Tuning an antibody against glutaredoxin, swap by swap

The starting design is an antibody Fv of 227 residues, with its heavy and light chains seated across helices and loops of the small redox protein glutaredoxin.

Target: MDFPPNQGLDQEEVTEQVEETIADNDVVLFMKGTELMPQCGYSRRALGLISEHREDFETVDVLESLDEYRVALNEHSGWETIPQTYVDGEFVGGSDILAELEERGELAETLNSA

Starting design: VH: QVQLQQSGGGSVKPGGSLKLSCSASGFTVATSIMSWVRQTPEKRLEWVASMGVFDMEDYPDTVKGRFTISRDTVKNIVYLQMSSLRSEDTAMYYCVREHSPRFYWGQGTTVTVSS VL: DVLLTQTPLSLPVSLGEQASISCRSSQSLLDPNIFNGLEWYLQKPGQSPKLLIYKVSERFSGVPDRFSGSGSGTDFTLKISRVEAEDLGIYYCFQMFFLPPTFGGGTKLEIK

Predicted starting complex, target first:
């Protein structure tokens, strides 16, 4: 018996996890890397913007199944680009949209609209 | 209005230490991604430290082990502690807020390392 | 780390002429087909760097339309259609798509 297979999830598993995570959490950030160790500056920026206005939210590191997450997230948002933020089951945007909302003073309301 | 007011620079001999300060107003450093960027005499810009929302520190190899970023969330100040300074650390040091898509830069603080 | 290579290092121009600055990234900054994380900064004498262009081609608020950015993936260009005296200084390309953030080596725009 060889090494365990790639720790990434298959497409069906990712699709289910995305659906569950979006449905079960008020605010979700899909990002590259973890909240303690972001791997992309734009994932880090999104994390920082959300953290300024919420003490708690769900984060999902997509890197070990990146292609599968892109497909599953595209079904919800129409976008493959990471990061993606969801509030009350609805896609809000990537880091650039969060930054625009912050600049307009609308981000706190958006993140807490639930 | 976001403002970053820096202090703490100066001249020091090689092997010496300095602590730079960056006083922030208009936002809270505790919930921001804060960085230090230096500009060498040759006008190269080099990132030298960052601190994320959850206090994760990150440094390039050129300064790792010699520089430490920290913050005082009560006073709303970000620090750069520099030790074992070398002549190549001579630069203008900028405190930077990365929390928005647009960086906010402090006014810069000069550090000169020479015999 | 991502290396950003700017050319030229020094760009003498006459006022009113066009200037063009190239930036090449050691890794693609495109994710996936839409988002390009290349920015341009101008540092005027005695000032900190100021954002001109983000997302390759988006001008920051207050930046004149004589500035334009283009490119994708690894190759990017900043153009200034008619150089004015206020445009003089050092231009840097910048990326934060990969951590750590990195800057290009700089291009000094100066009068002939």
């Amino acid at each position: 018996m060889d090494f365990p297979p790639n720790q990434g999830l298959d497409q069906e598993e990712v699709t289910e996890q995305v659906e569950e995570t979006i449905a079960d959490n008020d605010v979700v950030l899909f990002m590259k890397g973890t909240e303690l160790m972001p791997q992309c500056g734009y994932s880090r920026r999104a994390l920082g913007l959300i953290s300024e206005h919420r003490e708690d939210f769900e984060t999902v590191d997509v890197l070990e199944s990146l292609d599968e997450y892109r497909v599953a997230l595209n079904e919800h948002s129409g976008w493959e680009t990471i990061p993606q933020t969801y509030v009350d089951g609805e896609f809000v945007g990537g880091s650039d949209i969060l930054a625009e909302l912050e600049e307009r003073g609308e981000l706190a309301e958006t993140l807490n609209s639930a | 209005q976001v403002q970053l007011q820096q202090s703490g620079g100066g001249s020091v001999k090689p092997g010496g230490s300095l602590k730079l300060s960056c006083s922030a107003s208009g936002f809270t450093v505790a919930t921001s991604i804060m960085s230090w960027v230096r500009q060498t005499p040759e006008k190269r810009l080099e990132w030298v430290a960052s601190m994320g929302v959850f206090d994760m520190e990150d440094y390039p190899d050129t300064v790792k082990g010699r520089f430490t970023i920290s913050r005082d969330t009560v006073k709303n100040i970000v620090y750069l502690q520099m030790s074992s300074l070398r002549s190549e650390d001579t630069a203008m040091y900028y405190c930077v807020r990365e929390h928005s898509p647009r960086f906010y830069w402090g006014q810069g603080t000069t550090v000169t390392v020479s015999s | 780390d991502v290396l950003l290579t700017q050319t030229p290092l020094s760009l003498p121009v006459s006022l009113g002429e066009q200037a063009s600055i190239s930036c090449r990234s050691s890794q693609s900054l495109l994710d996936p087909n839409i988002f390009n994380g290349l920015e341009w900064y101008l540092q005027k004498p005695g000032q900190s760097p100021k954002l001109l262009i983000y997302k390759v081609s988006e001008r920051f608020s207050g930046v004149p339309d004589r500035f334009s950015g283009s490119g994708s993936g690894t190759d990017f260009t900043l153009k200034i259609s008619r150089v004015e005296a206020e445009d003089l200084g050092i231009y840097y390309c910048f990326q934060m798509f990969f951590l750590p953030p990195t800057f290009g080596g700089g291009t000094k725009l100066e009068i002939k």

Numbering runs sequentially along each chain. Every structure and binding verdict here is computed, and none has been measured.

Heavy-chain I33 lies against the target's R44, which also forms a salt bridge with heavy-chain E98, while heavy-chain F54 and M56 cover the target loop from E35 to M37. Light-chain M96, F97 and L99 gather around the target stretch from Q39 to R45, and light-chain D31 pairs with the target's K32 and R70. Each step makes a swap in the parent, meaning the best design so far, and is judged against it.

What does light-chain N33P do in CDR-L1? It is predicted to improve binding and becomes the parent. The asparagine has no stable contact, and the proline only grazes the target's E80 and T81. Nearby, light-chain D31 gains a hydrogen bond to the backbone of target I82, although light-chain P32 leaves target E80 and light-chain G37 loses its bond to target Y42. Proline restricts the backbone, so the benefit may come from shaping the loop around D31.

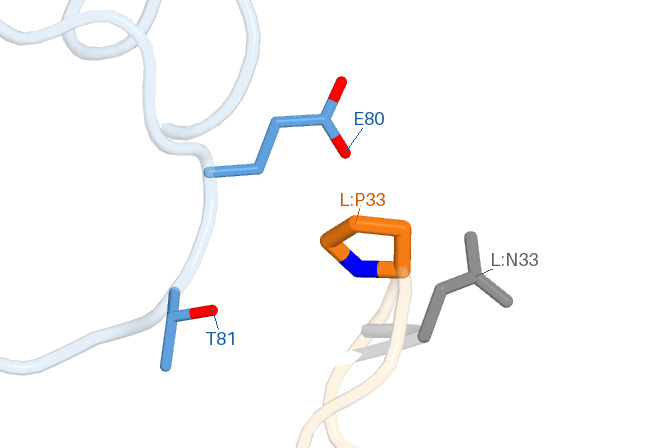
Light-chain N33P beside target E80 and T81, with the old side chain gray, the new one orange and target residues blue. Dashes in these pictures mark polar contacts in a single prediction; a bond that most other predictions lack is treated as absent in the text.

How does light-chain L99V fare in CDR-L3? Predicted affinity decreases, so leucine stays. Leucine rests on the target's Q39, C40, G41 and R44, whereas valine keeps only Q39 and C40. Both are hydrophobic, which suggests that the shorter side chain simply lacks the reach to cover the start of the helix.

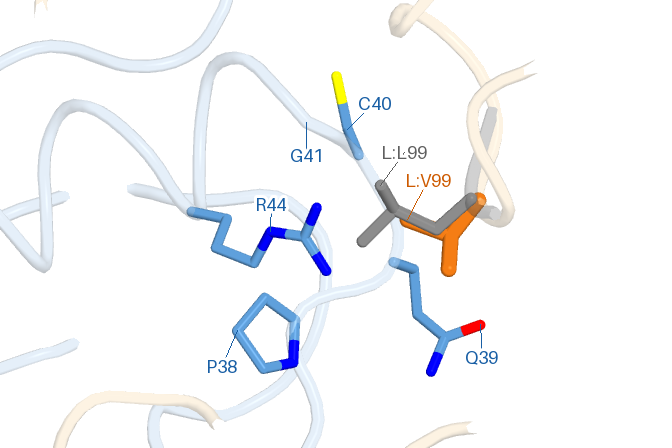
Light-chain L99V with target Q39, C40, G41 and R44.

What follows from heavy-chain S100G in CDR-H3? The calculation favors it, and it is carried forward. Serine hydrogen-bonds to target R45 and sits against R45 and A99; glycine holds R45 through its backbone. Its heavy-chain neighbors engage as well: E98 forms a salt bridge with target R45, H99 hydrogen-bonds to target E102, and P101 settles on target A99. Heavy-chain V53 leaves target S51, but removing the side chain seems to let CDR-H3 fit more closely.

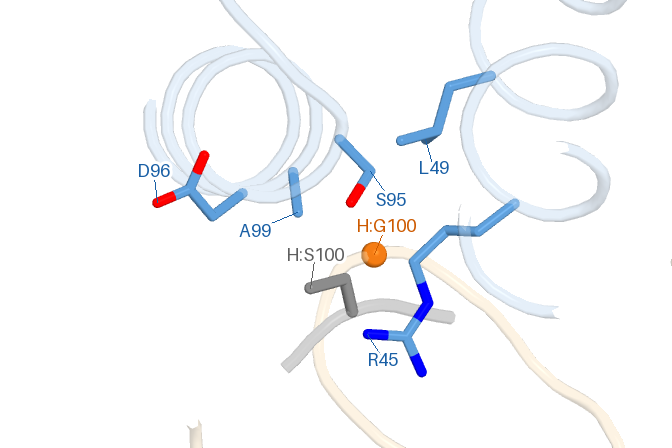
Heavy-chain S100G near target R45, D96 and A99.

And heavy-chain H99E, next door? It is predicted to impair binding severely and is dropped. Histidine lies against target E102 and hydrogen-bonds to it. Glutamate gives up that contact and ends up near target E52, so repulsion in an already acidic patch probably adds to the loss.

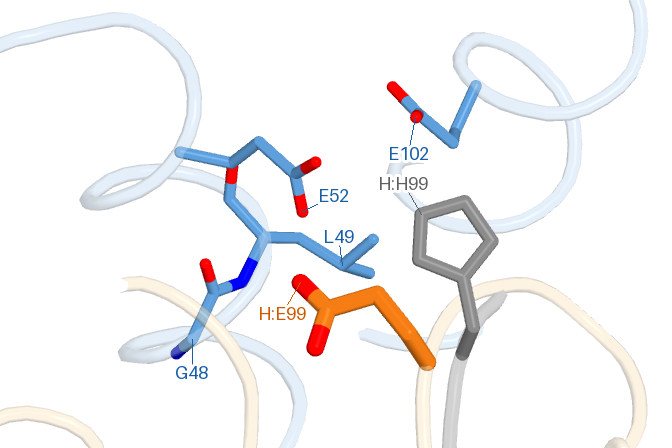
Heavy-chain H99E with target E52 and E102.

Does heavy-chain R102L change the picture? Predicted affinity is essentially unchanged, and the parent stands. Arginine forms a salt bridge with target E103, while leucine finds no lasting partner. The bridge apparently contributes little, as can happen when water competes for both charges.

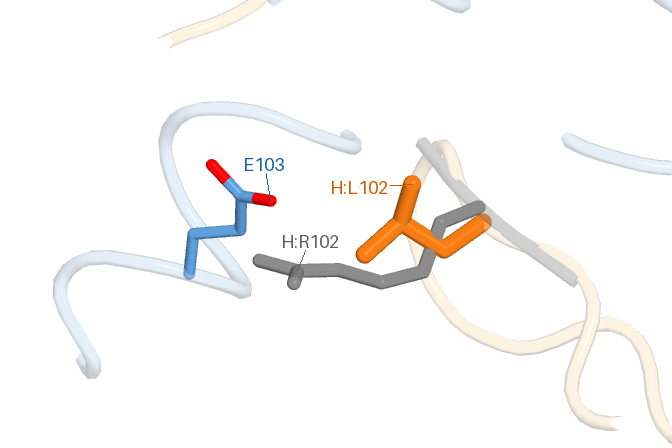
Heavy-chain R102L beside target E103.

What about heavy-chain S50A in CDR-H2? This variant is inferior by the score and is set aside. Serine and alanine both just brush target R44, so the direct contact does not explain the result. Elsewhere, heavy-chain E98 loses its bridge to target R45 and heavy-chain P101 leaves target E103. New contacts, including a hydrogen bond from heavy-chain S32 to target E52, evidently do not compensate.

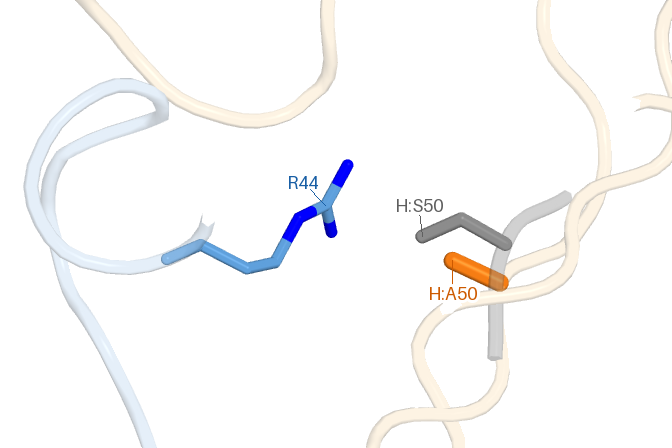
Heavy-chain S50A beside target R44.

How does the framework swap light-chain Y54V compare? It is level with the parent by the score and is not adopted. Tyrosine only skims target E100, and valine makes no regular contact, so there seems to be little here to lose.

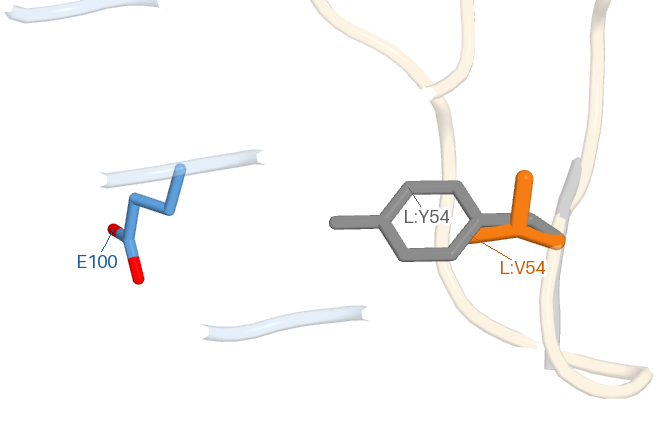
Light-chain Y54V near target E100.

What happens with light-chain M96W in CDR-L3? The calculation strongly disfavors it, and methionine remains. Either residue lies against the target's G41, Y42 and R45 and makes a backbone-to-backbone hydrogen bond with G41. The differences lie elsewhere: although some contacts form, light-chain D31 and F35 both leave target T81, and D31 loses its bond to the I82 backbone. The rigid, bulky ring may shift the binder enough to loosen CDR-L1.

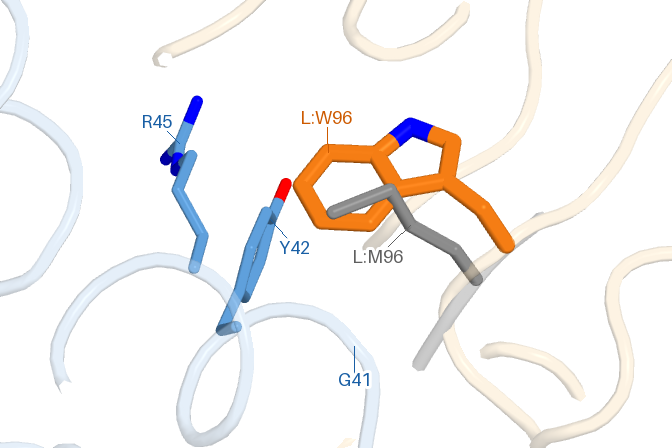
Light-chain M96W with target G41, Y42 and R45.

Where does heavy-chain I33D in CDR-H1 lead? Predicted affinity decreases sharply, and the swap is discarded. Isoleucine lies against target R44, and an aspartate might seem a natural partner for that arginine. Yet the variant cannot be placed on the target with confidence, so its contacts are unknown. A plausible reading is that this spot needs nonpolar packing, which a short, charged side chain cannot supply.

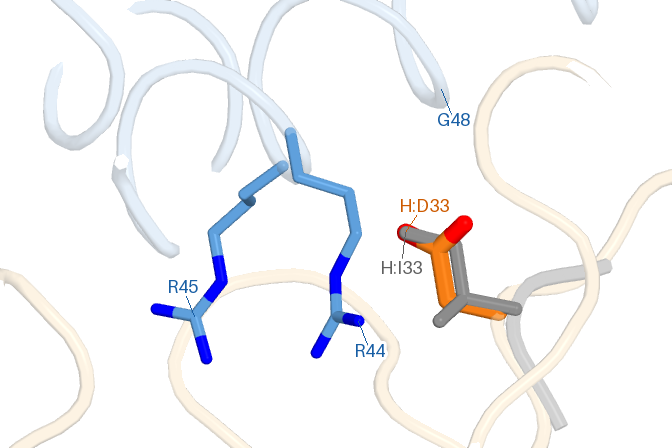
Heavy-chain I33D, laid onto the earlier design's pose, with target R44, R45 and G48.

What does heavy-chain R102K bring? The calculation has no real preference, so arginine stays. Lysine keeps the positive charge but trades the salt bridge with target E103 for a glancing contact. Together with the leucine result, this suggests that little depends on that bridge.

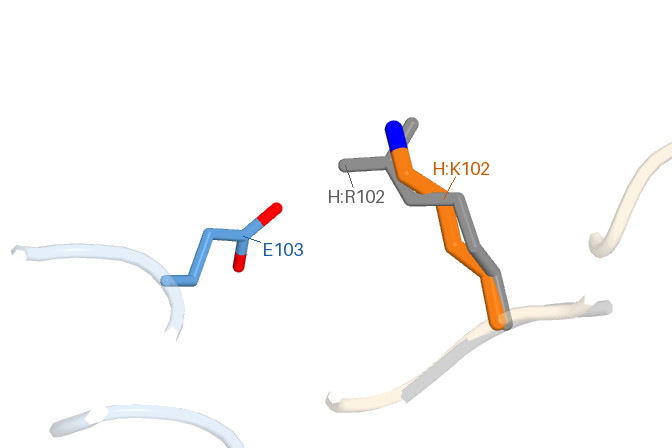
Heavy-chain R102K beside target E103.

How does light-chain P101E in CDR-L3 turn out? Predicted binding holds about steady, and the parent is retained. Proline hardly reaches target R44, whereas glutamate forms a salt bridge with it, and light-chain F97 gains contact with target C40. The cost of stripping water from the charges, or of losing proline's rigidity, may cancel the gain.

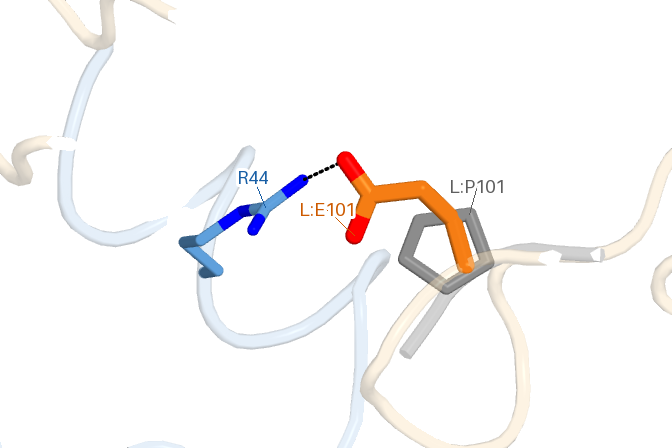
Light-chain P101E beside target R44.

What comes of light-chain D31W in CDR-L1? It is far inferior by the score and is rejected. Aspartate bridges the target's K32 and R70, rests on T81 and accepts a hydrogen bond from the I82 backbone. Tryptophan merely grazes target K32, L66 and R70. Light-chain E39 picks up a bridge to target R45, but heavy-chain E98 loses its own. This basic site appears to need a small acid that can satisfy both side chains and backbone.

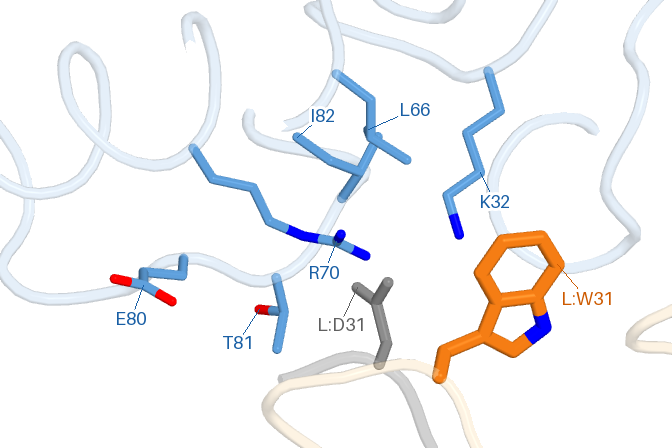
Light-chain D31W with target K32, L66, R70, T81 and I82.

What, then, of light-chain P33D in the same loop? It is predicted to impair binding greatly, so proline is kept. Where proline grazes target E80 and T81, the aspartate looks well connected, bridging target K32 and R70, lying on T81 and I82, and bonding to the I82 backbone. But these are largely the partners of light-chain D31, which loses R70. Heavy-chain E98 also loses target R45, and heavy-chain M56 leaves target M37. The new acid probably competes for an occupied site and shifts the pose, while the loop gives up proline's stiffness.

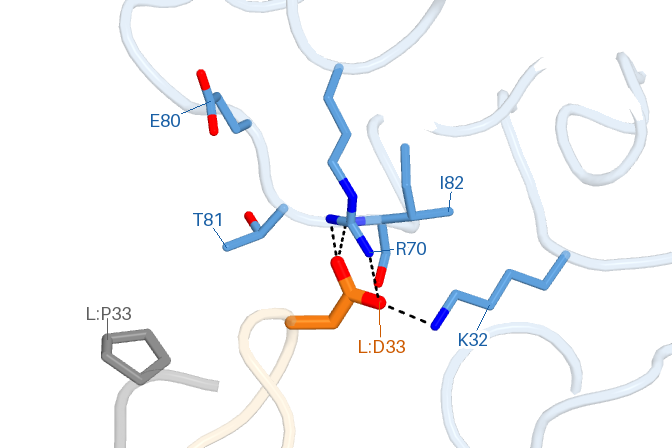
Light-chain P33D, with the old binder laid onto the new pose, among target K32, R70, E80, T81 and I82.

Does heavy-chain F103R in CDR-H3 make a difference? Predicted affinity hardly moves, and the swap is not kept. Phenylalanine has only a fleeting contact with target R45, and arginine puts a like charge near it. Light-chain M96 loses R45, while heavy-chain V53 gains target L47. The long side chain may be flexible enough to soften the repulsion.

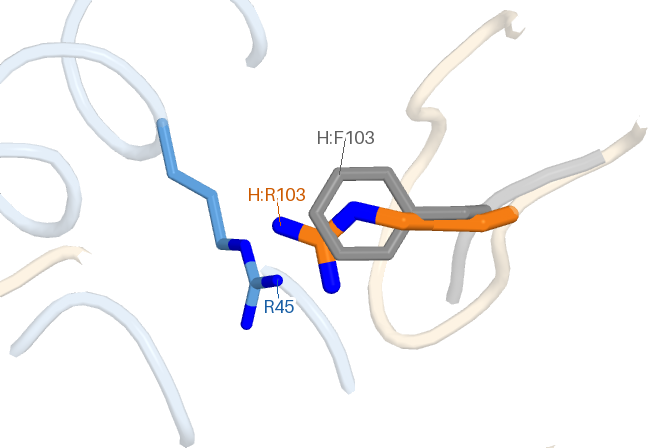
Heavy-chain F103R beside target R45.

What is the effect of heavy-chain M56S in CDR-H2? Predicted affinity increases, and this variant becomes the parent. Methionine lies against the target's L36 and M37, while serine makes only light contact with L36, M37, P38 and R44. Heavy-chain F54 gains contact with target S51. The contacts do not clearly account for the improvement, though a smaller residue may give F54 room to settle.

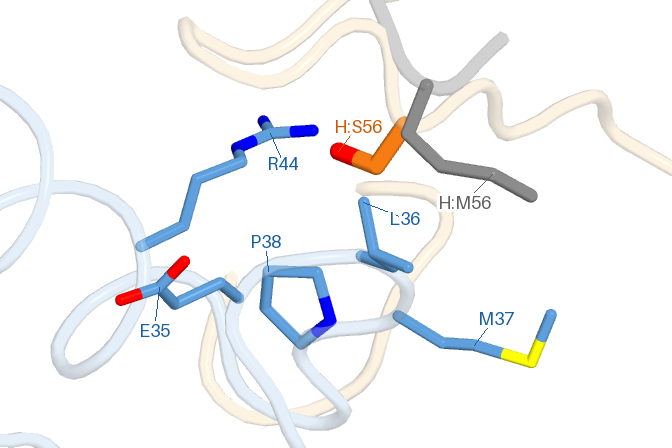
Heavy-chain M56S with target L36, M37, P38 and R44.

How does heavy-chain S50K compare? It is strongly disfavored by the calculation, and serine stays. Serine just brushes target R44, whereas lysine presses against it, bringing positive charges together. Heavy-chain P101 also leaves target A99, while CDR-L1 gains contacts with target W79 and T81. Repulsion is a likely factor, but alanine is disfavored here too, so serine's small, polar side chain may matter in its own right.

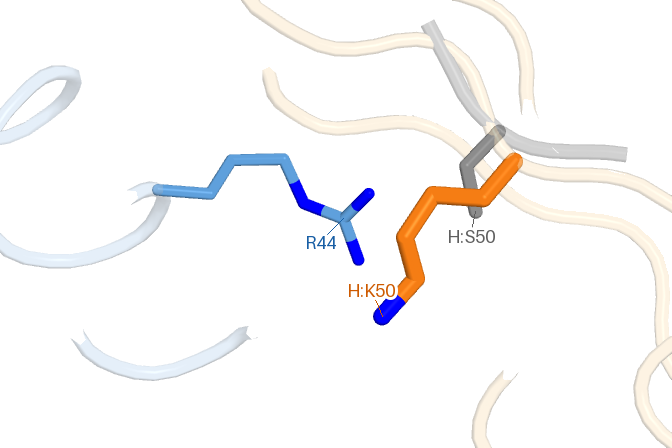
Heavy-chain S50K beside target R44.

What does light-chain F97Y do in CDR-L3? The two designs are comparable by the score, so phenylalanine remains. Both rings lie against target Y42. Tyrosine adds a hydrogen bond to target K32 and contact with C40, and light-chain I34 picks up target W79. The additions bring no clear predicted benefit, suggesting that the shared ring contact is what counts.

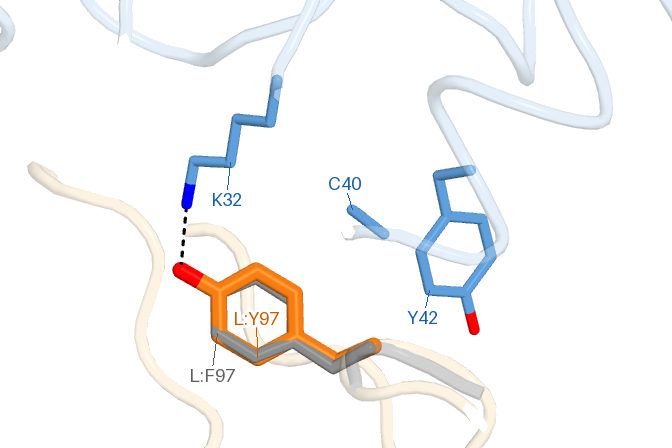
Light-chain F97Y with target K32, C40 and Y42.

The best design overall combines heavy-chain M56S/S100G with light-chain N33P. It is far superior to the start by the score, and its interface is predicted with confidence.

Final design: VH: QVQLQQSGGGSVKPGGSLKLSCSASGFTVATSIMSWVRQTPEKRLEWVASMGVFDSEDYPDTVKGRFTISRDTVKNIVYLQMSSLRSEDTAMYYCVREHGPRFYWGQGTTVTVSS VL: DVLLTQTPLSLPVSLGEQASISCRSSQSLLDPPIFNGLEWYLQKPGQSPKLLIYKVSERFSGVPDRFSGSGSGTDFTLKISRVEAEDLGIYYCFQMFFLPPTFGGGTKLEIK

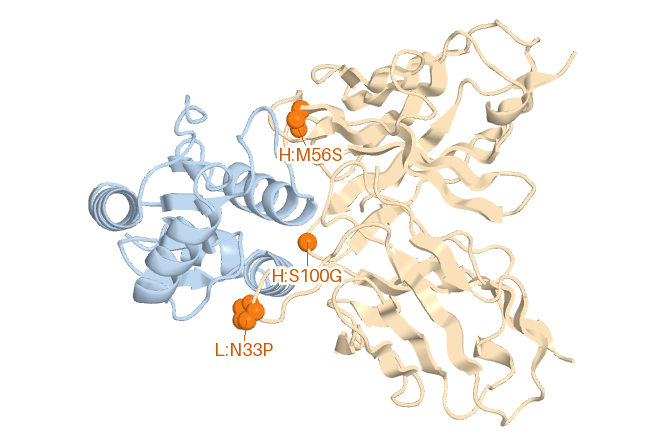
The final complex, with the target pale blue, the binder pale orange and the side chains that differ from the start as orange spheres.

Against this target, the predictions favor well-fitted nonpolar side chains around Q39 to R45: leucine at light-chain 99, methionine at light-chain 96, an aromatic ring at light-chain 97 and isoleucine at heavy-chain 33. They favor a small acid at light-chain 31 for the target's K32, R70 and I82 backbone, and histidine at heavy-chain 99 for target E102. In the final model, heavy-chain D58 and E98 also pair with target R44 and R45 respectively, though neither position is varied.

Around these anchors, the calculation prefers residues that appear to help the loops sit well: proline at light-chain 33, glycine at heavy-chain 100, and serine at heavy-chain 50 and 56. It disfavors extra bulk at light-chain 31 or 96, a shorter side chain at light-chain 99, lysine at heavy-chain 50, and an acid at heavy-chain 33, heavy-chain 99 or light-chain 33. Heavy-chain 102 and 103 and light-chain 54 and 101 tolerate the swaps tried. An added salt bridge or hydrogen bond does not by itself raise predicted affinity, so judge each swap by what happens across the whole interface.